Designing a nanobody against a Polyangiales (2Fe-2S)-binding protein

The target is a (2Fe-2S)-binding protein from Polyangiales: MPEITFESHDGSQKKTVNAPDGGALADLIDDNSAPIPFSCRSASCATCHIEVLQGEDLLLPPEEDEKDVLDAVLSAPPRFRLACCAKLRPGDGKVTVRAQNEY

The binder starts as this nanobody, numbered sequentially rather than by an antibody scheme: QVQLQESGGGLVQPGGSLTLSCAASGYTDGIFLMGWFRQAPGKENEGVAAIMLDYGRTTYADSVKGRFTISRDNAKDTVYLRMNSLKPEDTAIYYCASYKGLEGTHKHERYWGQGTQVTVSS

Every structure and binding effect described here is a computational prediction, not a measurement.

Problem: Round 1 makes L33M and R57Q in the binder. Leu33 in CDR1 rests on target Val73, while Arg57 in CDR2 hydrogen-bonds to target Asn101 and the Gln100 backbone. Is the pair predicted to help binding, hinder it, or neither?

Solution: It is a hindrance, so the starting sequence remains the working design. The variant has no reliably modelled position on the target. Shorter glutamine may miss arginine's partners, but either substitution could be responsible.

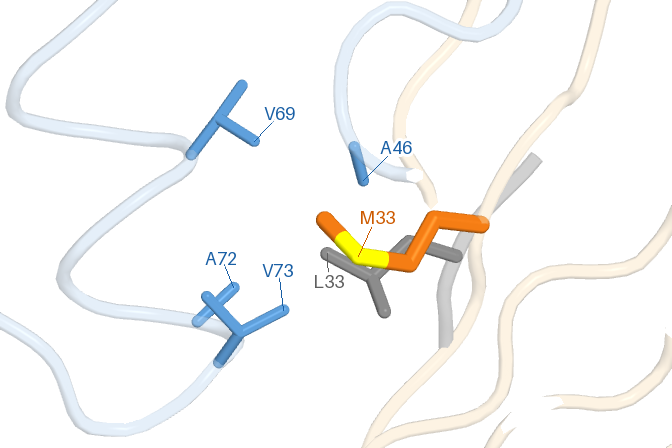
L33M near target Ala46, Val69, Ala72 and Val73, with the old side chain gray, the new one orange and the target's residues blue. These views use one predicted model apiece and draw its polar contacts as dashes; the discussion ignores those that don't recur across predictions.

Problem: Round 2 tries L53F in CDR2, where leucine has no lasting contact with the target. Is there any predicted binding benefit?

Solution: No benefit, no harm, and Leu53 stays. Phenylalanine finds no steady partner either, and binder Arg57 loses its bond to the target's Gln100 backbone at no evident cost.

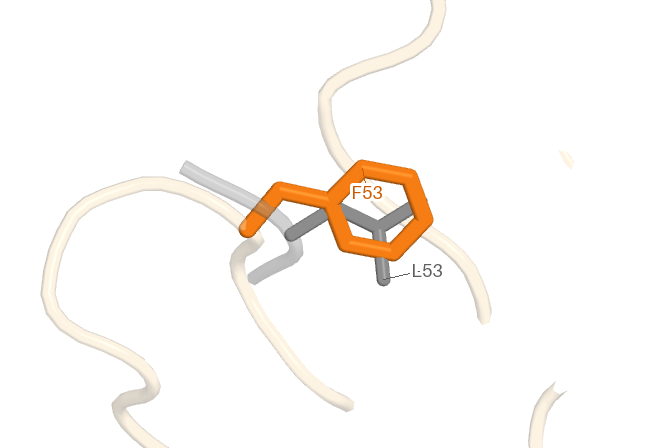
L53F, with no target residue near enough to be drawn.

Problem: Round 3 reverses a CDR3 charge with E103R. Glu103 makes no consistent target contact. Does the variant weaken or strengthen the modelled association?

Solution: It does neither and is set aside. Arginine also fails to engage the target, which probably explains the indifference.

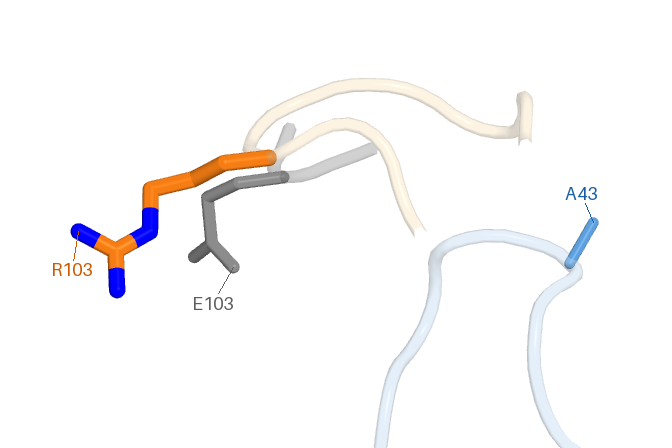
E103R beside target Ala43.

Problem: Round 4 combines Y55L in CDR2 with Y99R in CDR3. Tyr55 lies against target Thr47, and Tyr99 against target Ala72. True or false: the pair is predicted to favor binding.

Solution: False; it strongly disfavors it, and both tyrosines stay. No dependable complex emerges. Removing the rings and placing a charge by a nonpolar part of the target's helix could both hurt, but the effects cannot be separated.

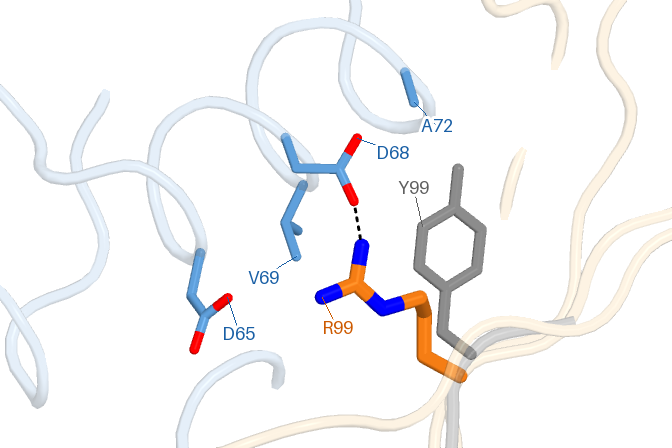
Y99R with target Asp65, Asp68, Val69 and Ala72.

Problem: Round 5 makes D54Y in CDR2 and E103D in CDR3. Asp54 hydrogen-bonds to target Ser39, and Glu103 has no steady partner. Should we expect binding to stay intact or change?

Solution: It should stay intact, and neither is kept. Tyr54 leans on target Cys45 and Thr47, while Asp103 remains unengaged. Binder Met52 and Thr59 gain contacts with target Val73, and binder Arg57 with target Gln100. These may offset the lost hydrogen bond.

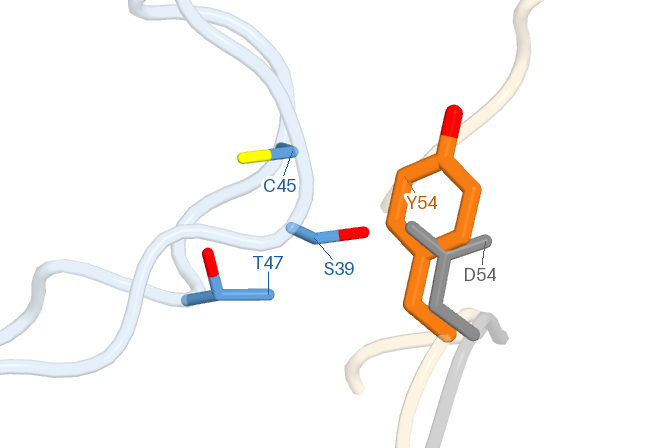
D54Y with target Ser39, Cys45 and Thr47.

Problem: Round 6 pairs D54K with R57H in CDR2, replacing the residues bonded to target Ser39 and to target Gln100 and Asn101. What is the computed verdict on binding: help, hindrance, or neither?

Solution: Neither, really, so the working design stands. Lys54 touches target Ser39. His57 meets target Asn101 and bonds to the Glu102 backbone, and binder Tyr55 reaches target Tyr103. These target loops seem to accept different polar partners.

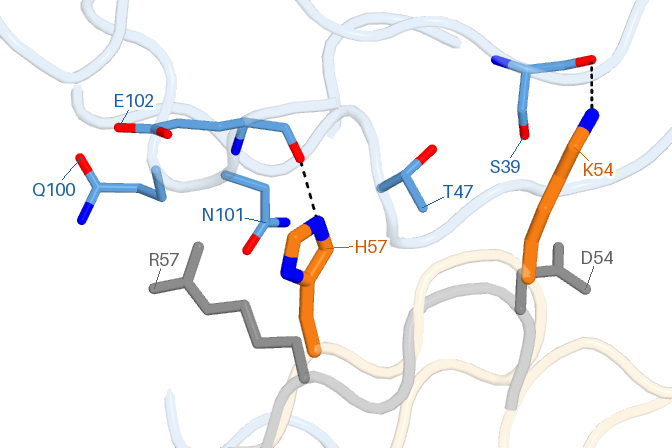
R57H and D54K with target Ser39, Thr47, Gln100, Asn101 and Glu102.

Problem: Round 7 tries T59E and R110S. Thr59 in CDR2 touches target Val73, and Arg110 in CDR3 forms a salt bridge with target Asp68. Is any binding benefit expected?

Solution: No benefit and no harm; neither is carried forward. Glu59 still meets Val73, but Ser110 only grazes Asp68. Binder Leu33 now touches target Cys45, and the binder's Gly101 backbone bonds to target Ser44, perhaps compensating for the salt bridge.

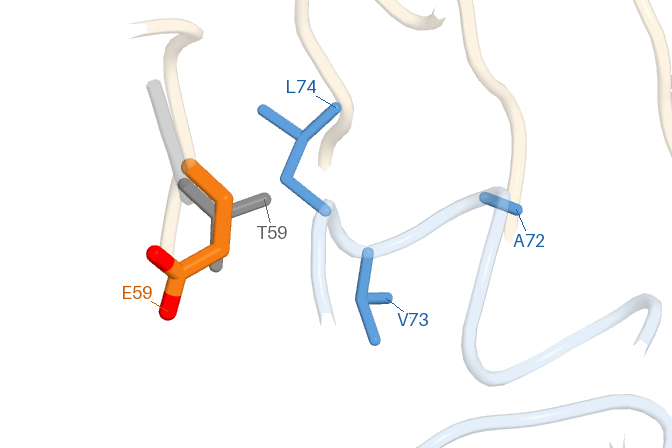
T59E beside target Ala72, Val73 and Leu74.

Problem: Round 8 makes T105S in CDR3, where threonine just brushes target Ser42. Does this weaken or strengthen the predicted association?

Solution: It does neither, and Thr105 remains. Serine makes a similarly faint contact with target Ala43, suggesting that threonine's methyl group contributes little.

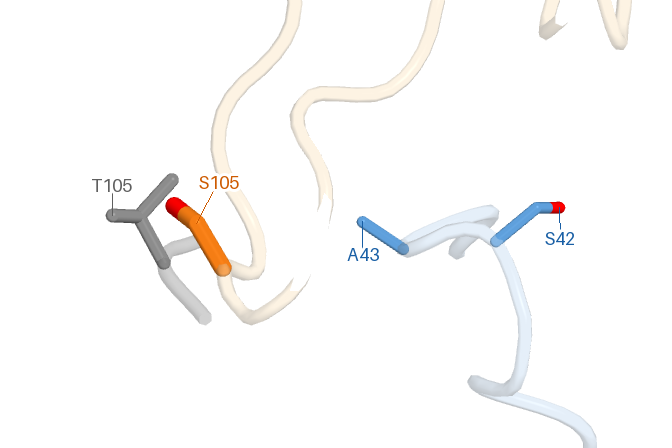
T105S near target Ser42 and Ala43.

Problem: Round 9 tests Y99I alone, replacing the CDR3 ring that rests on target Ala72. True or false: this favors binding in the prediction.

Solution: False; it disfavors binding, and Tyr99 stays. The binder can no longer be placed with confidence. Hydrophobic character alone seems insufficient, perhaps because branched isoleucine lacks tyrosine's reach and flat face.

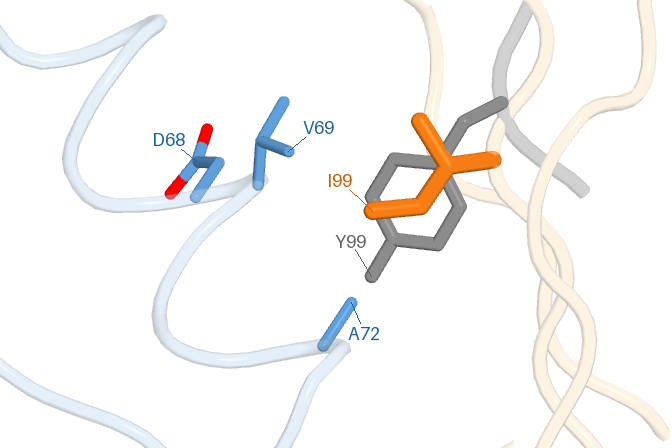
Y99I with target Asp68, Val69 and Ala72.

Problem: Round 10 introduces G101P in CDR3, where glycine scarcely reaches target Ser44. Should we expect this to leave binding intact or change it?

Solution: Change it, for the better, and G101P enters the working design. Proline sits against target Ser42 and Ser44, and the backbones of binder Thr105 and Lys107 gain hydrogen bonds to Ser42. The ring adds contact surface and probably stiffens CDR3 in a shape that suits this target loop.

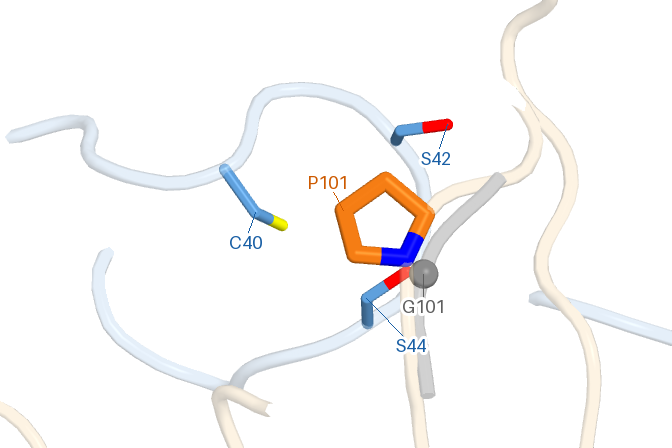
G101P with target Cys40, Ser42 and Ser44.

Problem: Round 11 combines F32S and P101M. Phe32 in CDR1 covers target Cys40 and Cys45, and Pro101 meets target Ser42 and Ser44. Is that a help, a hindrance, or neither for predicted binding?

Solution: A hindrance, and both are dropped. Ser32 hydrogen-bonds to Ser44 and still touches Cys45, while Met101 reaches Cys40. However, binder Thr105 and Lys107 lose their bonds to Ser42, and binder Ala50 leaves target Val73. Lost aromatic packing, a looser CDR3 or both may be responsible.

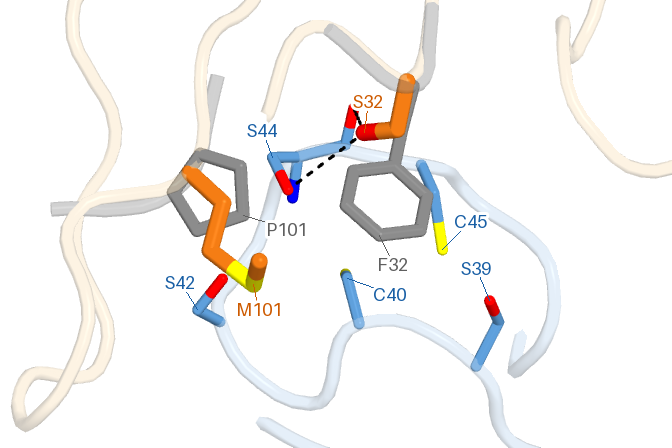
F32S and P101M with target Ser39, Cys40, Ser42, Ser44 and Cys45.

Problem: Round 12 makes D29S and M52E. Asp29 in CDR1 has no stable target contact, and Met52 in CDR2 rests on target Ala46. Any binding benefit in the prediction?

Solution: Yes, a predicted benefit, and both join the working design. Glu52 keeps the Ala46 contact and hydrogen-bonds to the backbone of target Ala46 and Thr47. Binder Phe32 gains target Ser44, and binder Arg57 bonds to Thr47. A carboxylate suits backbone NH groups and Ser29 remains unengaged, so M52E is the more plausible cause, although it is not tested alone.

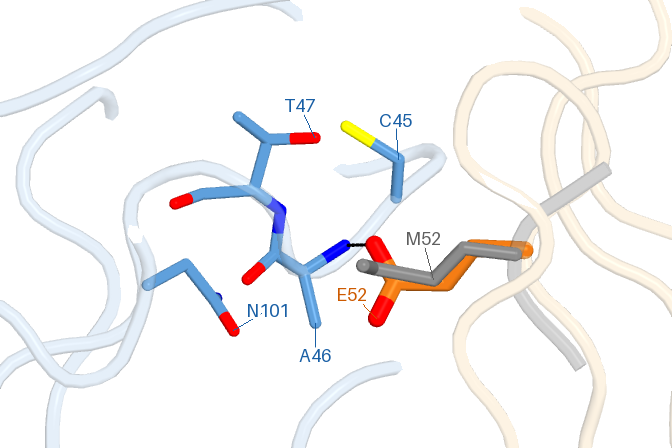
M52E with target Cys45, Ala46, Thr47 and Asn101.

Problem: Round 13 tries F32I in CDR1, where the ring now spans target Cys40, Ser44 and Cys45. Does the variant weaken or strengthen the computed association?

Solution: It weakens it greatly, so Phe32 stays. Isoleucine touches the same residues, yet binder Leu33 loses target Val73, binder Glu52 its bond to target Ala46, and binder Pro101 its contact with target Ser42. The broad ring may seat the target loop so that neighboring contacts can form.

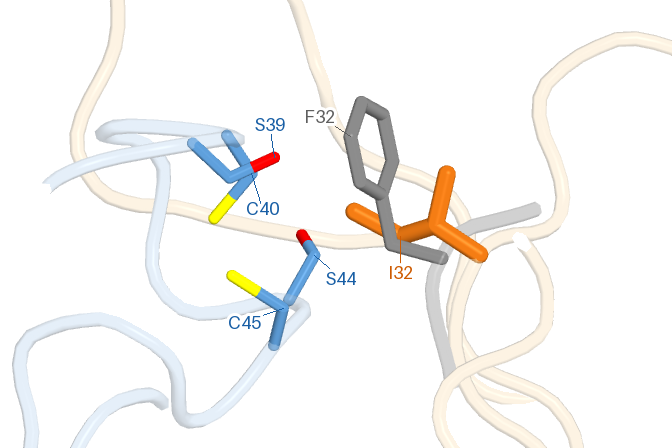
F32I with target Ser39, Cys40, Ser44 and Cys45.

Problem: Round 14 makes Y99M and H108E in CDR3. Tyr99 touches target Ser44, Asp68 and Ala72, while His108 contacts and hydrogen-bonds to target Ala43, Asp65 and Asp68. True or false: the pair is expected to favor binding.

Solution: False; it disfavors binding by a wide margin and is discarded. No trustworthy bound arrangement is found. Glutamate probably repels the target's aspartates and methionine lacks tyrosine's ring, but their shares of the loss are unknown.

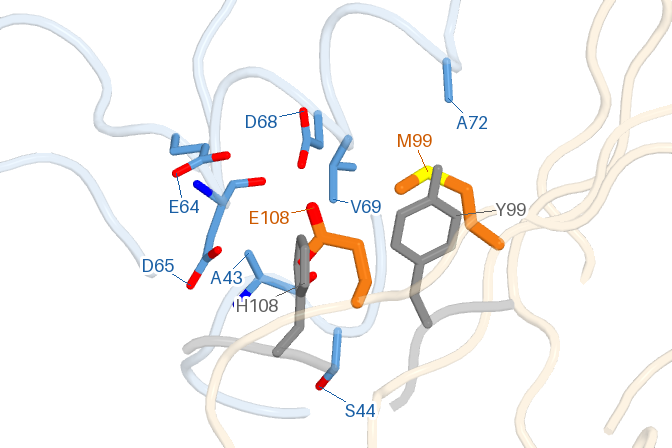
H108E and Y99M with target residues including Ala43, Ser44, Asp65, Asp68 and Ala72.

Problem: Round 15 brings together L53F in CDR2 and E103R in CDR3. Neither Leu53 nor Glu103 holds a steady target contact. Should we expect binding to stay intact or change?

Solution: It should change for the better, and both are kept. The new side chains still have no steady partners, though the binder's Lys100 backbone gains a hydrogen bond to target Ser44. Each substitution is neutral alone in the starting design, and the contacts do not fully explain the gain here. An indirect effect on loop shape is possible.

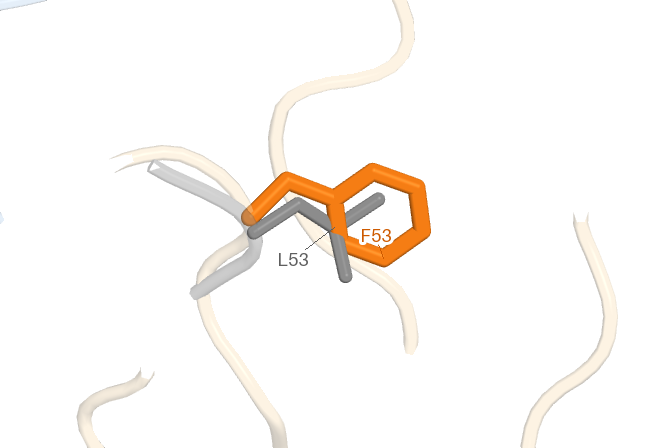
L53F, with no target residue within drawing distance.

Problem: Round 16 tests Y99N in CDR3, where tyrosine now bridges target Ser44, Asp68, Val69 and Ala72. What is the predicted verdict on binding: help, hindrance, or neither?

Solution: A large hindrance, and Tyr99 is retained. Asparagine reaches only Ser44. Binder Ala50 and Arg57 gain contacts, but binder Glu52 and Lys100 lose bonds to target Ala46 and Ser44, and binder Ala61 leaves target Leu74. As with the other replacements here, a large ring spanning loop and helix seems to be what is missing.

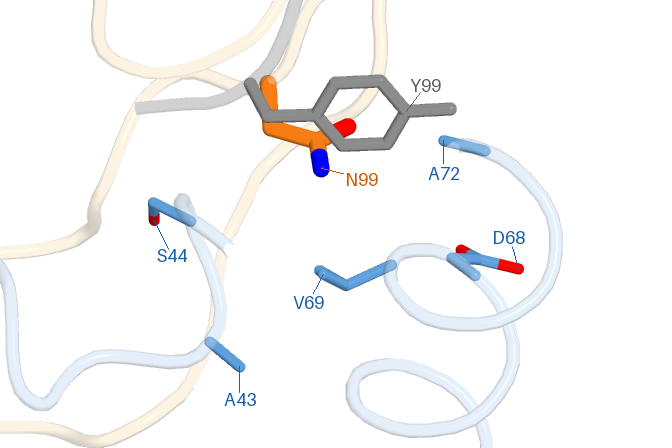
Y99N with target Ala43, Ser44, Asp68, Val69 and Ala72.

Problem: Round 17 makes P101A and K107G in CDR3. Pro101 lies against target Ser42 and Ser44. Lys107 touches target Asp65 and bonds to Ser42 through its own backbone. Any computed binding benefit?

Solution: None. The pair is a serious liability and is dropped. Ala101 retains only Ser44, and Gly107 bonds to Ser42 but loses Asp65. Binder Tyr99 slips from target Ser44 and Val69, and binder Lys100 loses its Ser44 bond. Both substitutions probably loosen CDR3, and losing a positive charge beside Asp65 may add to the cost.

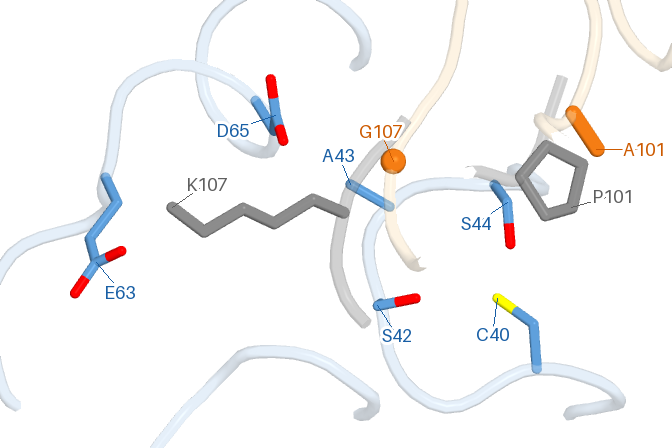
K107G and P101A with target residues including Ser42, Ser44 and Asp65.

Problem: Round 18 combines F32S in CDR1 with R110M in CDR3. Phe32 covers target Cys40, Ser44 and Cys45, and Arg110 is salt-bridged to target Asp68. Does this weaken or strengthen the modelled association?

Solution: It weakens it sharply, and neither is kept. Ser32 bonds to Ser44 but leaves the cysteines, while Met110 touches Asp68 without pairing charges. Binder Leu33 shifts from target Val73 to Val69, and binder Leu102 and His106 gain bonds as Lys100 and Pro101 give up contacts. Earlier rounds point toward the missing ring, though this pair cannot isolate it.

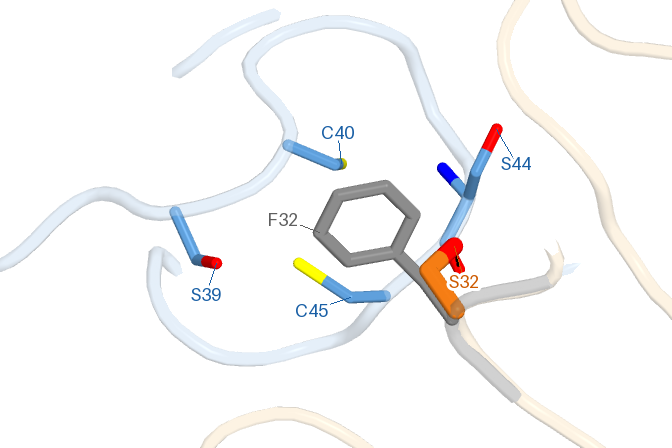
F32S with target Ser39, Cys40, Ser44 and Cys45.

The best design overall carries D29S, M52E, L53F, G101P and E103R, and is predicted to bind far better than the start, with a confidently modelled interface: QVQLQESGGGLVQPGGSLTLSCAASGYTSGIFLMGWFRQAPGKENEGVAAIEFDYGRTTYADSVKGRFTISRDNAKDTVYLRMNSLKPEDTAIYYCASYKPLRGTHKHERYWGQGTQVTVSS

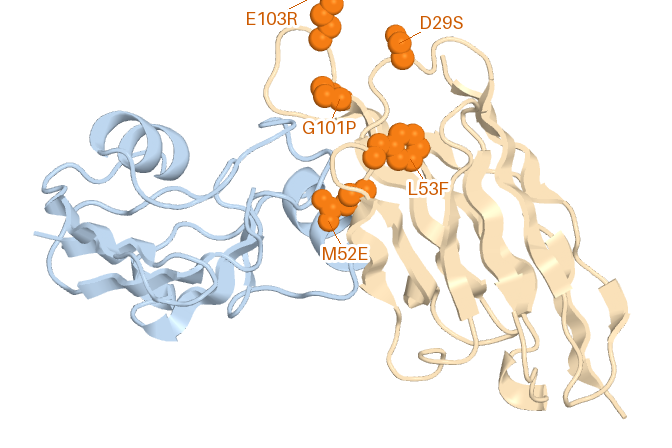
The whole final complex, with the target pale blue, the binder pale orange and the side chains that differ from the start as orange spheres.

The predictions favor a binder that holds both the target's Ser39 to Thr47 loop and its helical face from Asp65 to Val73. Aromatic rings appear central: binder Phe32 covers the loop's cysteines, and binder Tyr99 spans loop and helix. Proline at binder position 101 fits against target Ser42 and Ser44 and seems to organize CDR3's backbone hydrogen bonds. The favored design also offers Glu52 to the target loop's backbone, and Lys107, His108 and Arg110 to the target's acidic Asp65 and Asp68, although these positions are changed only alongside others.

Binder positions 54, 59 and 105 look more tolerant, and Phe53 with Arg103 is favored as a pair despite lacking steady target contacts. The predictions argue against nonaromatic residues at 32 or 99 and, less certainly, against a more flexible CDR3 or a negative charge at 108 facing the target's aspartates.